Q: The target is a DUF3859 domain-containing protein from Aliiroseovarius sp.

Target sequence: MLRALIFLASLMPLAALADPQVLSVQSGFLCNVIDSGTELAEDTLEGHTDLMDAHMLRVIPTSIAPAAKGIHIGVVLQRDPAYTSPIRAVTTHPPMGPEGVTQQSFFTNQTPDGLIGVGWEFEFAYEMLPGDWSISLYDGDVLLHRAQFTVVPPALFPQDISICDGGPELLS

Starting nanobody, numbered sequentially: QVQLQESGGGLVQAGGSLRLSCAASGSISKNDVLTWYRQAPGKQREWVATMSSSDRAGYASSVEGRFTLSRDNAKNTVYLQMNSLKPEDTAVYYCNLATWTNPYWGQGTQVTVSS

Folding the sequences together gives this model.
């Protein structure tokens, strides 16, 4: 008994497939930021990065942010907890400081259940640069996610977009 | 979904003027922000000017006083009037529409300012 099965190759849509280790991701304003220490980060301008409690973070989705003191932009990514390889966060921004640095990076922490929270806080005047910003997460050479932000002068930020704990007070 | 098309680029002598257009197809929300960027060869993309939905505008210090944003809401188009052009203004100019969820980019228009 002979059965020949001819499979026609189905044309799948050429959509970008998310890496299987990424279960969910949100990007926008990071709210309820609770500091939980610092780590050395040699590839940053300050040489250190502040640790955040990823489980306490709330995300208000946005791709627009004001360059204003106290604003946090960032990414919360739920990784399949079976993956434990180091994750590198890369922030790309307009030329910053006297040396015109355009990238800063550090290795993230991951919770035991695979949650990663990565952000940028606008703290100093030299950081408040309107332009094209991004925060990317890498597993080795594999890009897991890139969040892109249009950072604007605070006076041009849309007043109807919600920010953590009230919008206008955060605009200087 | 929004598609952006820049136009109005070209070659101009120093001291001259050009008007760039960014025409949007699709819905633009009152909370969307339109920004012009430029990129010269071998340089990072540079913020040029931003127009808010309330028609307020802000400019990079390198262009303030020479460049002016305006909008025609009936045509869904933002204009960048560039006066007193300098060779340093030579770049590909991109418009960007930043929305609540996604940014949209045009393909760019070349501006070349000869001395």
């Amino acid at each position: 008994m002979l059965r020949a099965l001819i499979f026609l190759a189905s044309l799948m849509p050429l959509a970008a497939l998310a890496d299987p280790q990424v279960l969910s991701v949100q990007s926008g304003f990071l709210c309820n930021v609770i500091d939980s220490g610092t780590e050395l980060a040699e590839d940053t301008l300050e040489g250190h990065t502040d640790l955040m409690d990823a489980h306490m973070l709330r995300v208000i989705p946005t791709s627009i942010a004001p360059a204003a003191k106290g604003i946090h932009i960032g990414v919360v990514l739920q990784r399949d907890p079976a993956y434990t390889s180091p994750i590198r966060a890369v922030t790309t921004h307009p030329p910053m400081g006297p040396e015109g640095v355009t990238q800063q990076s550090f290795f993230t922490n991951q919770t035991p259940d695979g949650l990663i929270g990565v952000g940028w806080e606008f703290e100093f005047a030299y950081e408040m640069l309107p332009g094209d910003w991004s925060i990317s997460l890498y597993d080795g050479d594999v890009l897991l996610h890139r969040a892109q932000f249009t950072v604007v002068p605070p006076a041009l930020f849309p007043q109807d977009i919600s920010i953590c704990d009230g919008g206008p007070e955060l605009l200087s | 979904q929004v598609q952006l098309q820049e136009s109005g680029g070209g070659l101009v002598q120093a001291g001259g003027s050009l008007r760039l257009s960014c025409a949007a197809s699709g819905s633009i929300s009152k909370n969307d922000v339109l920004t012009w960027y430029r990129q010269a060869p071998g340089k990072q993309r540079e913020w040029v000017a931003t127009m808010s939905s309330s028609d307020r505008a802000g400019y990079a210090s390198s262009v303030e006083g020479r460049f002016t944003l305006s909008r025609d809401n009936a045509k869904n188009t933002v204009y960048l009037q560039m006066n007193s052009l300098k060779p340093e203004d030579t770049a590909v100019y991109y418009c960007n529409l930043a929305t609540w969820t996604n940014p949209y980019w045009g393909q760019g228009t070349q501006v070349t300012v000869s001395s």

A: All structures and outcomes here are computed predictions, not experimental measurements.

Q: The first trial is A57Y/A98L. The nanobody's Ala57, in CDR2, grazes target Leu156, and Ala98, in CDR3, rests against target Ile64 and Thr150. What happens?

A: The pair is expected to hurt badly, so the starting design remains the parent. No reliable binding pose emerges. Leucine may overfill the space around Ala98, though the tyrosine could also be responsible.

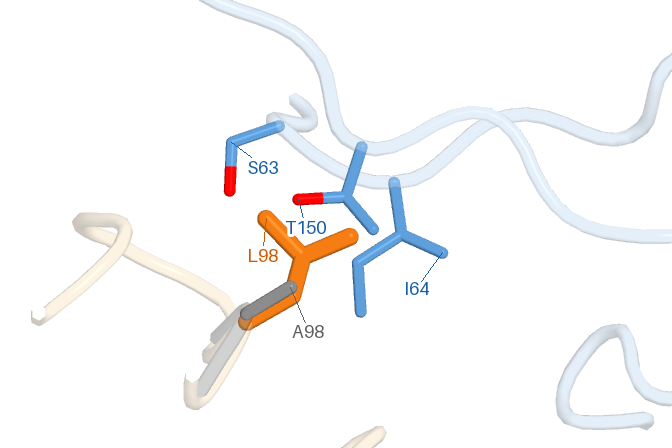
A98L overlaid on the parent's pose near target Ser63, Ile64 and Thr150, with the old side chain gray, the new one orange and target residues blue. Here and below, any dashes link polar atoms that lie close in one sampled model; the text follows the consensus of the predictions, so the two can differ.

Q: What about T50V/R56Y in CDR2? Thr50 lies against target Leu156, and Arg56 hydrogen-bonds to the backbone of target Ala155.

A: These are expected to hurt greatly and are dropped. The complex cannot be modelled with confidence. Valine removes a hydroxyl and tyrosine swaps a flexible chain for a ring, but their effects cannot be separated.

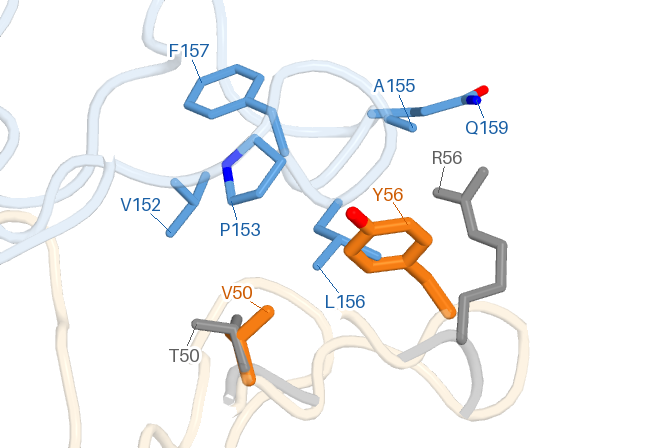
T50V/R56Y overlaid on the parent's pose near target Val152, Pro153, Ala155 and Leu156.

Q: Next is V33L/G58F. Val33, in CDR1, contacts target Ile64 and Pro158, while Gly58, in CDR2, brushes target Leu156.

A: They are expected to hurt severely, and the parent stays. No dependable pose is found. Both mutations add bulk, so crowding at either site is plausible.

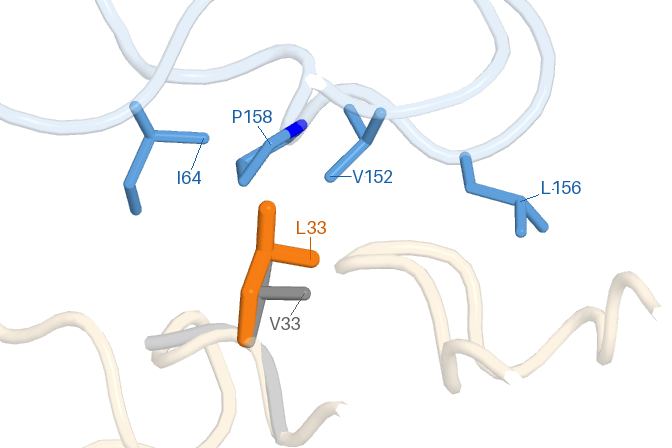
V33L overlaid on the parent's pose among target Ile64, Val152, Leu156 and Pro158.

Q: How does S29L/S52N fare? Ser29, in CDR1, has no stable contact, and Ser52, in CDR2, sits against target Leu156.

A: This pair is expected to help and becomes the parent. Asn52 hydrogen-bonds to the backbone of target Leu156, and the nanobody's Lys30 now packs against target Asp160. Leu29 makes no lasting contact. The longer reach of asparagine is a plausible explanation, although neither mutation is tested alone.

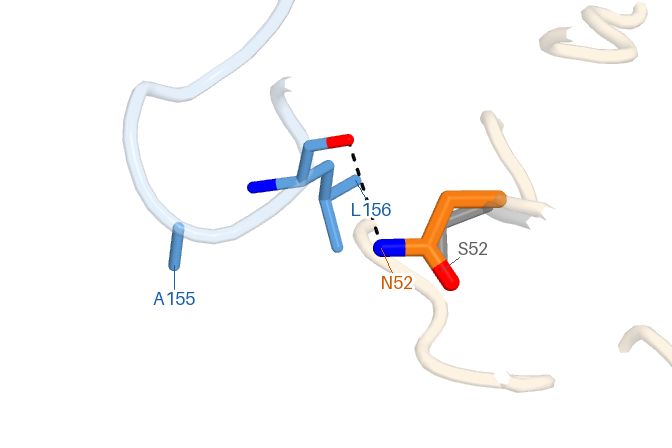
S52N beside target Ala155 and Leu156.

Q: And W100R in CDR3? Trp100 lies against target Pro61, Thr62 and Ile161, hydrogen-bonds to the Pro61 backbone, and pairs its own backbone with target Ser63.

A: Arginine is expected to help, and it is carried forward. Both hydrogen bonds survive while the ring's packing goes, and the nanobody's Asn102 gains a backbone hydrogen bond to Ser63. A flexible side chain may let the loop settle better against this stretch.

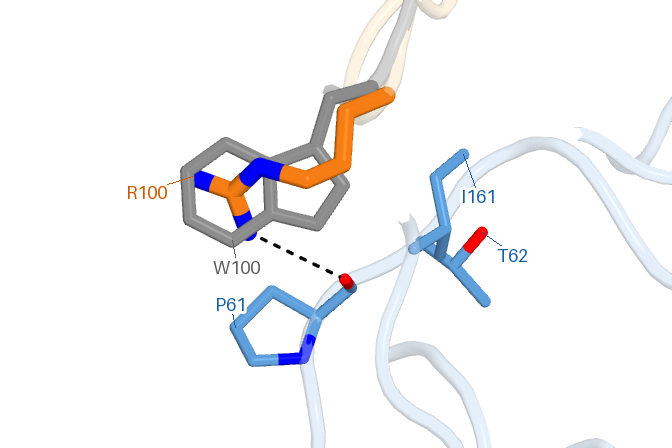
W100R near target Pro61, Thr62 and Ile161.

Q: Take N52Y/N102Q. Asn52 touches target Leu156 and bonds to its backbone, and Asn102, in CDR3, has that bond to target Ser63.

A: The combination is expected to hurt badly and is discarded. It gives no trustworthy pose. Tyrosine probably cannot reproduce the short amide's hydrogen bond, but glutamine may contribute too.

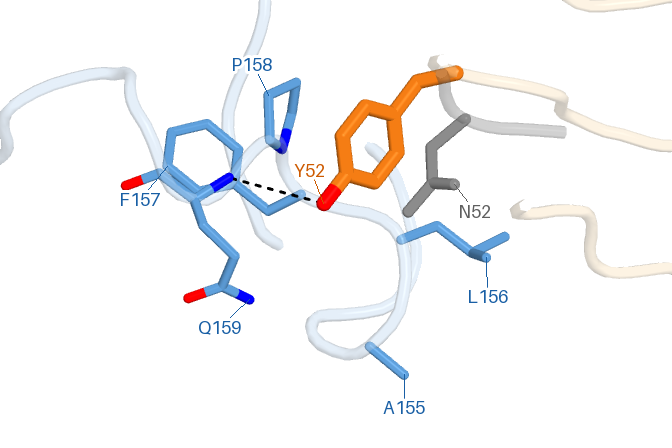
N52Y beside the target stretch from Ala155 to Gln159.

Q: What does T99N do? The backbone of Thr99, in CDR3, hydrogen-bonds to target Ser63.

A: On its own it is expected to hurt greatly, so threonine stays. The bond persists, and the nanobody's Arg100 adds a backbone bond with target Thr62. However, its Asn31, Ala98 and Asn102 lose their contacts with target Pro158, Thr150 and Ser63, respectively. Threonine's branched side chain may hold the loop in a shape that its neighbors need.

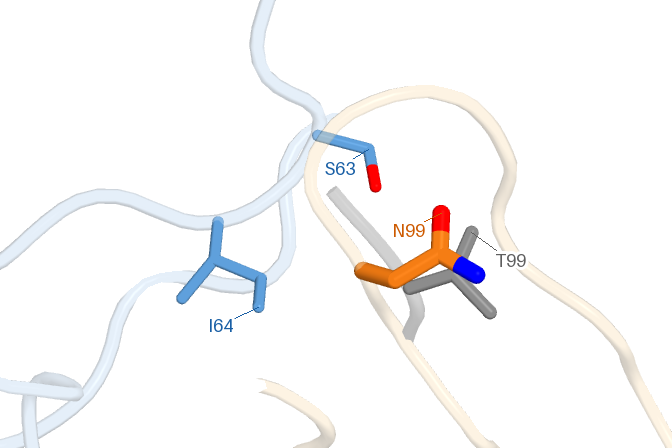
T99N next to target Ser63 and Ile64.

Q: Then comes R56Q/N102L. In this parent, Arg56 only skims target Ala155 and Leu156, and Asn102 bonds to target Ser63.

A: Little change is expected, and the parent is kept. Gln56 stays just as peripheral, and Leu102 loses the bond, only brushing Ser63. Neither the charge at 56 nor that bond seems essential.

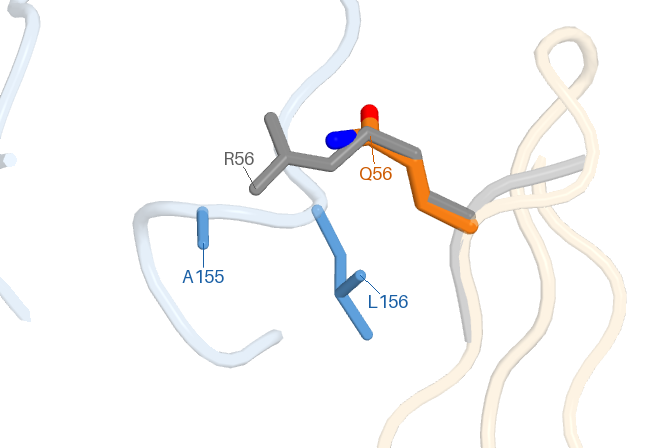
R56Q near target Ala155 and Leu156.

Q: How about N31D/R100W? Asn31, in CDR1, rests on target Pro158 and Ile161, and Arg100 bonds to the backbones of target Pro61 and Ser63.

A: They are expected to hurt and are not kept. Asp31 touches target Pro158 and Gln159, while Trp100 touches Gln159 and pairs with the Thr62 and Ser63 backbones. The nanobody's Lys30 loses its salt bridge to target Asp160, and Asn102 loses its bond. Aspartate may be repelled by Asp160, but restoring tryptophan also undoes an earlier gain.

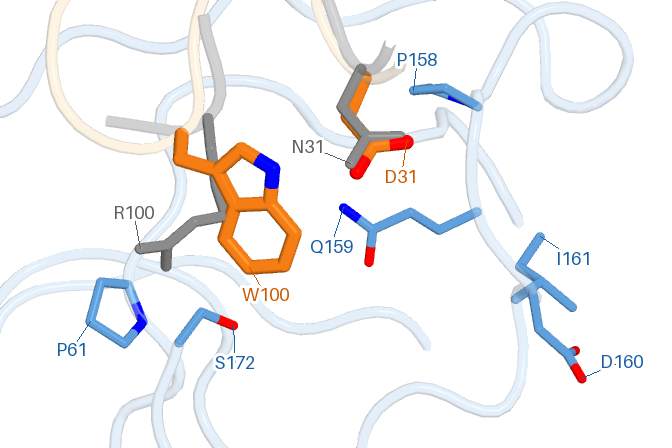
N31D/R100W near target Pro61, Pro158, Gln159, Asp160 and Ile161.

Q: What of R56W/R100F? Arg56 is in slight contact with target Ala155 and Leu156, and Arg100 bonds to target Pro61 and Ser63.

A: These two are expected to hurt heavily, leaving the parent in place. Trp56 gains no real contact, and Phe100 keeps only the Ser63 backbone pairing. The nanobody also loses its Asn102 bond and the packing of Trp105 against target Asp132. A ring at 100 may displace CDR3, though Trp56 could share the blame.

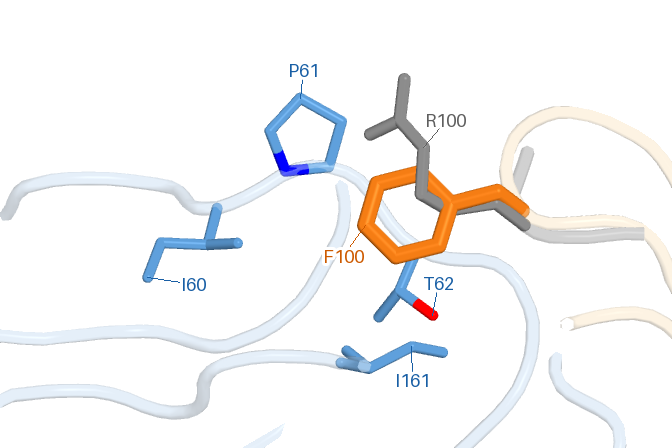
R100F near target Ile60, Pro61, Thr62 and Ile161.

Q: Consider T50G/R100K. Thr50 contacts target Leu156, and Arg100 has the same two bonds.

A: The expected effect is about neutral, so the parent stands. Gly50 hardly reaches Leu156, but the nanobody's Val33 now packs there, perhaps compensating. Lys100 gives up the Pro61 bond and holds Ser63 through backbone hydrogen bonds, suggesting that another flexible chain can serve.

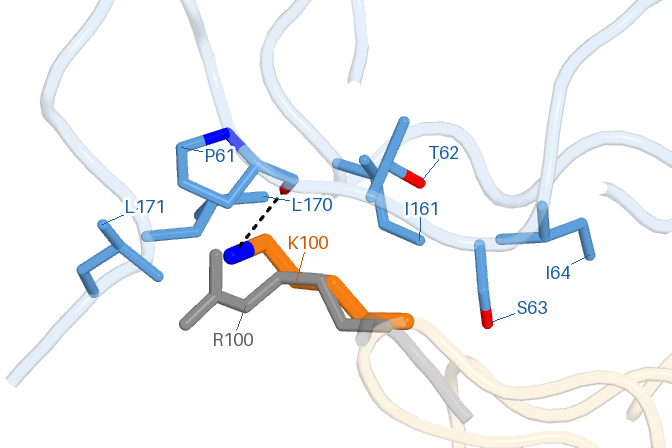
R100K near target Pro61, Thr62, Ser63 and Ile161.

Q: And K30P? Lys30, in CDR1, forms a salt bridge with target Asp160.

A: Proline is expected to hurt, and lysine is retained. Pro30 has no persistent contact with the target. Losing the charge pair is the likely cost, although proline may also distort the loop.

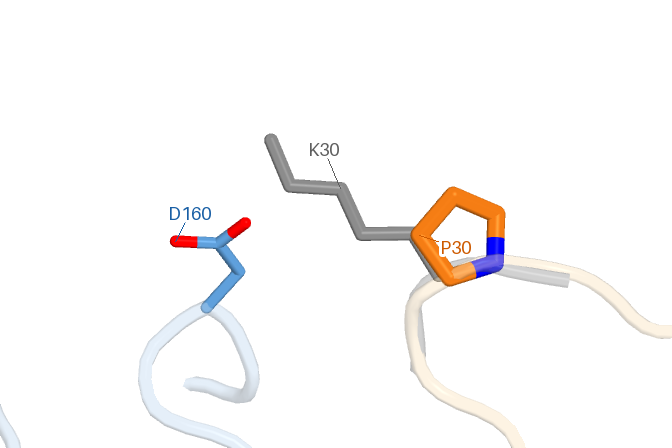
K30P near target Asp160.

Q: Next, A98V/N102Q. Ala98 sits against target Ile64 and Thr150, and Asn102 bonds to target Ser63.

A: This is expected to hurt badly and is set aside. No convincing pose results. Even valine may be too large at 98, but Gln102 has now appeared in two such pairs and cannot be cleared.

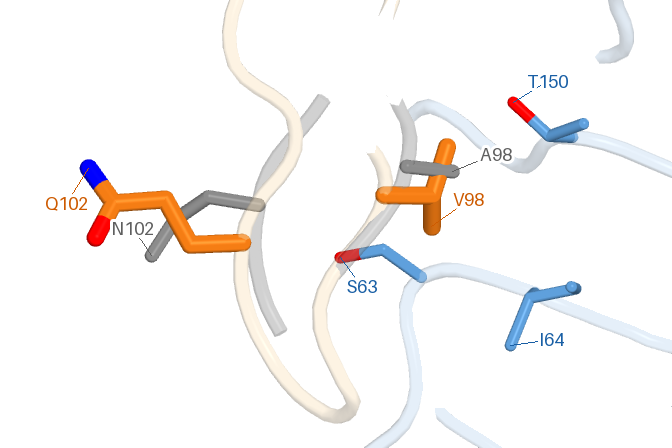
A98V/N102Q beside target Ser63, Ile64 and Thr150.

Q: What happens with A98F/T99M? Ala98 touches target Ile64 and Thr150, and the Thr99 backbone bonds to target Ser63.

A: Together they are expected to hurt greatly, so neither is adopted. The pose is again uncertain. A ring may crowd the target surface, and methionine lacks the branching that may shape the loop.

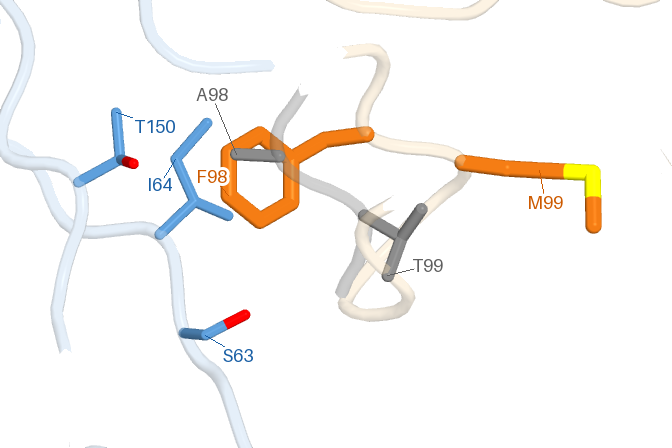
A98F/T99M beside target Ser63, Ile64 and Thr150.

Q: How does R100L fare, given Arg100's bonds to the backbones of target Pro61 and Ser63?

A: Leucine is expected to make little difference, and arginine stays. Leu100 keeps the Ser63 pairing and packs against target Ile161, while the Pro61 bond and the nanobody's Asn102 bond disappear. The new packing may offset those losses, and positive charge appears unnecessary here.

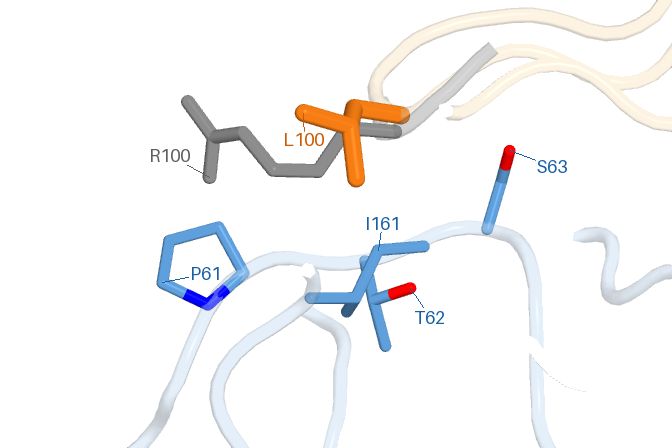
R100L among target Pro61, Thr62, Ser63 and Ile161.

Q: What about G58S/A98Y? Gly58 grazes target Leu156, and Ala98 lies against target Ile64 and Thr150.

A: They are expected to hurt severely, and the parent is unchanged. No reliable pose is obtained. Every enlargement of Ala98 so far has this result, which suggests a tight space, though each comes with a second mutation.

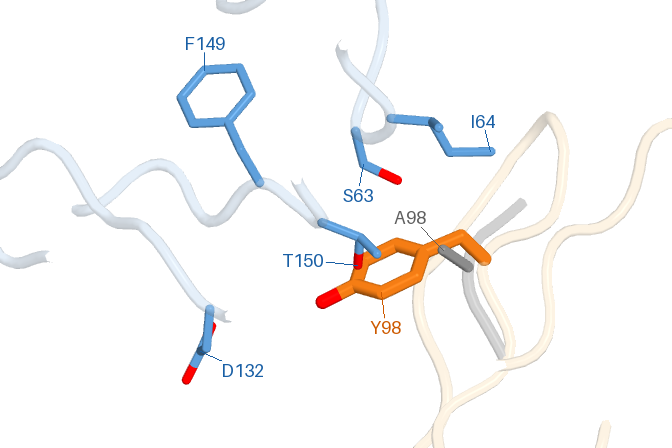
A98Y overlaid on the parent's pose near target Ser63, Ile64, Asp132 and Thr150.

Q: Take A57K/N96S. Ala57 brushes target Leu156, and Asn96, in CDR3, hydrogen-bonds to target Thr150.

A: The pair is expected to help and makes the new parent. Lys57 still only brushes Leu156, and Ser96 has no stable target contact. The contacts do not explain the gain, and neither mutation can be credited alone.

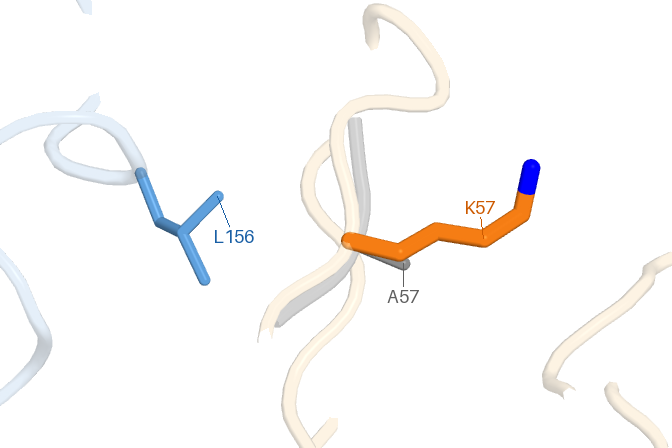
A57K near target Leu156.

Q: And T50L/N102F? Thr50 rests against target Leu156, and the Asn102 backbone bonds to target Ser63.

A: These are expected to hurt, so they are left out. Leu50 reaches target Val152 as well as Leu156, and Phe102 keeps the bond. The contacts offer no clear cause, though either larger side chain might strain the fit.

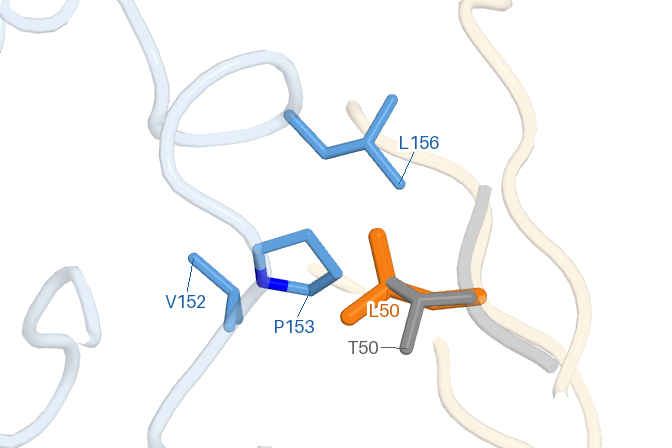
T50L beside target Val152, Pro153 and Leu156.

Q: Which design is best overall?

A: It is the parent carrying S29L/S52N/A57K/N96S/W100R. These mutations are expected to help greatly relative to the start, and the interface is predicted with confidence.

Final sequence: QVQLQESGGGLVQAGGSLRLSCAASGSILKNDVLTWYRQAPGKQREWVATMNSSDRKGYASSVEGRFTLSRDNAKNTVYLQMNSLKPEDTAVYYCSLATRTNPYWGQGTQVTVSS

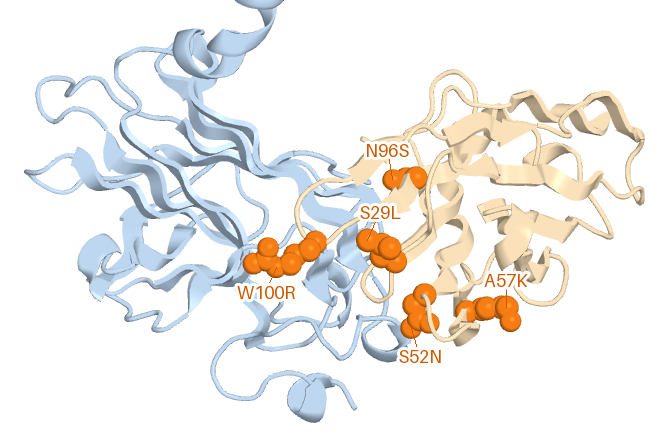
The final complex, with the target pale blue, the nanobody pale orange and the side chains that differ from the start as orange spheres.

Q: What does this target want from a binder?

A: The predictions favor a CDR3 whose backbone bonds to target Ser63, with small Ala98 against target Ile64 and Thr150, threonine at 99, and arginine or another nonaromatic chain, such as lysine or leucine, at 100. In CDR1 they favor Lys30 opposite target Asp160, with Asn31 and Val33 against target Pro158. In CDR2 they favor a modest side chain at 50 and Asn52 bonding to the backbone of target Leu156.

The framework contacts are never varied: the nanobody's Tyr37 and Trp47 cover the area around target Gly131, and its Arg45 forms a salt bridge with target Asp132.

The predictions argue against proline at 30, asparagine at 99 and rings at 100. Less certainly, because the evidence comes from paired mutations, they disfavor extra bulk at 33, 58 and 98, and aromatic residues in CDR2.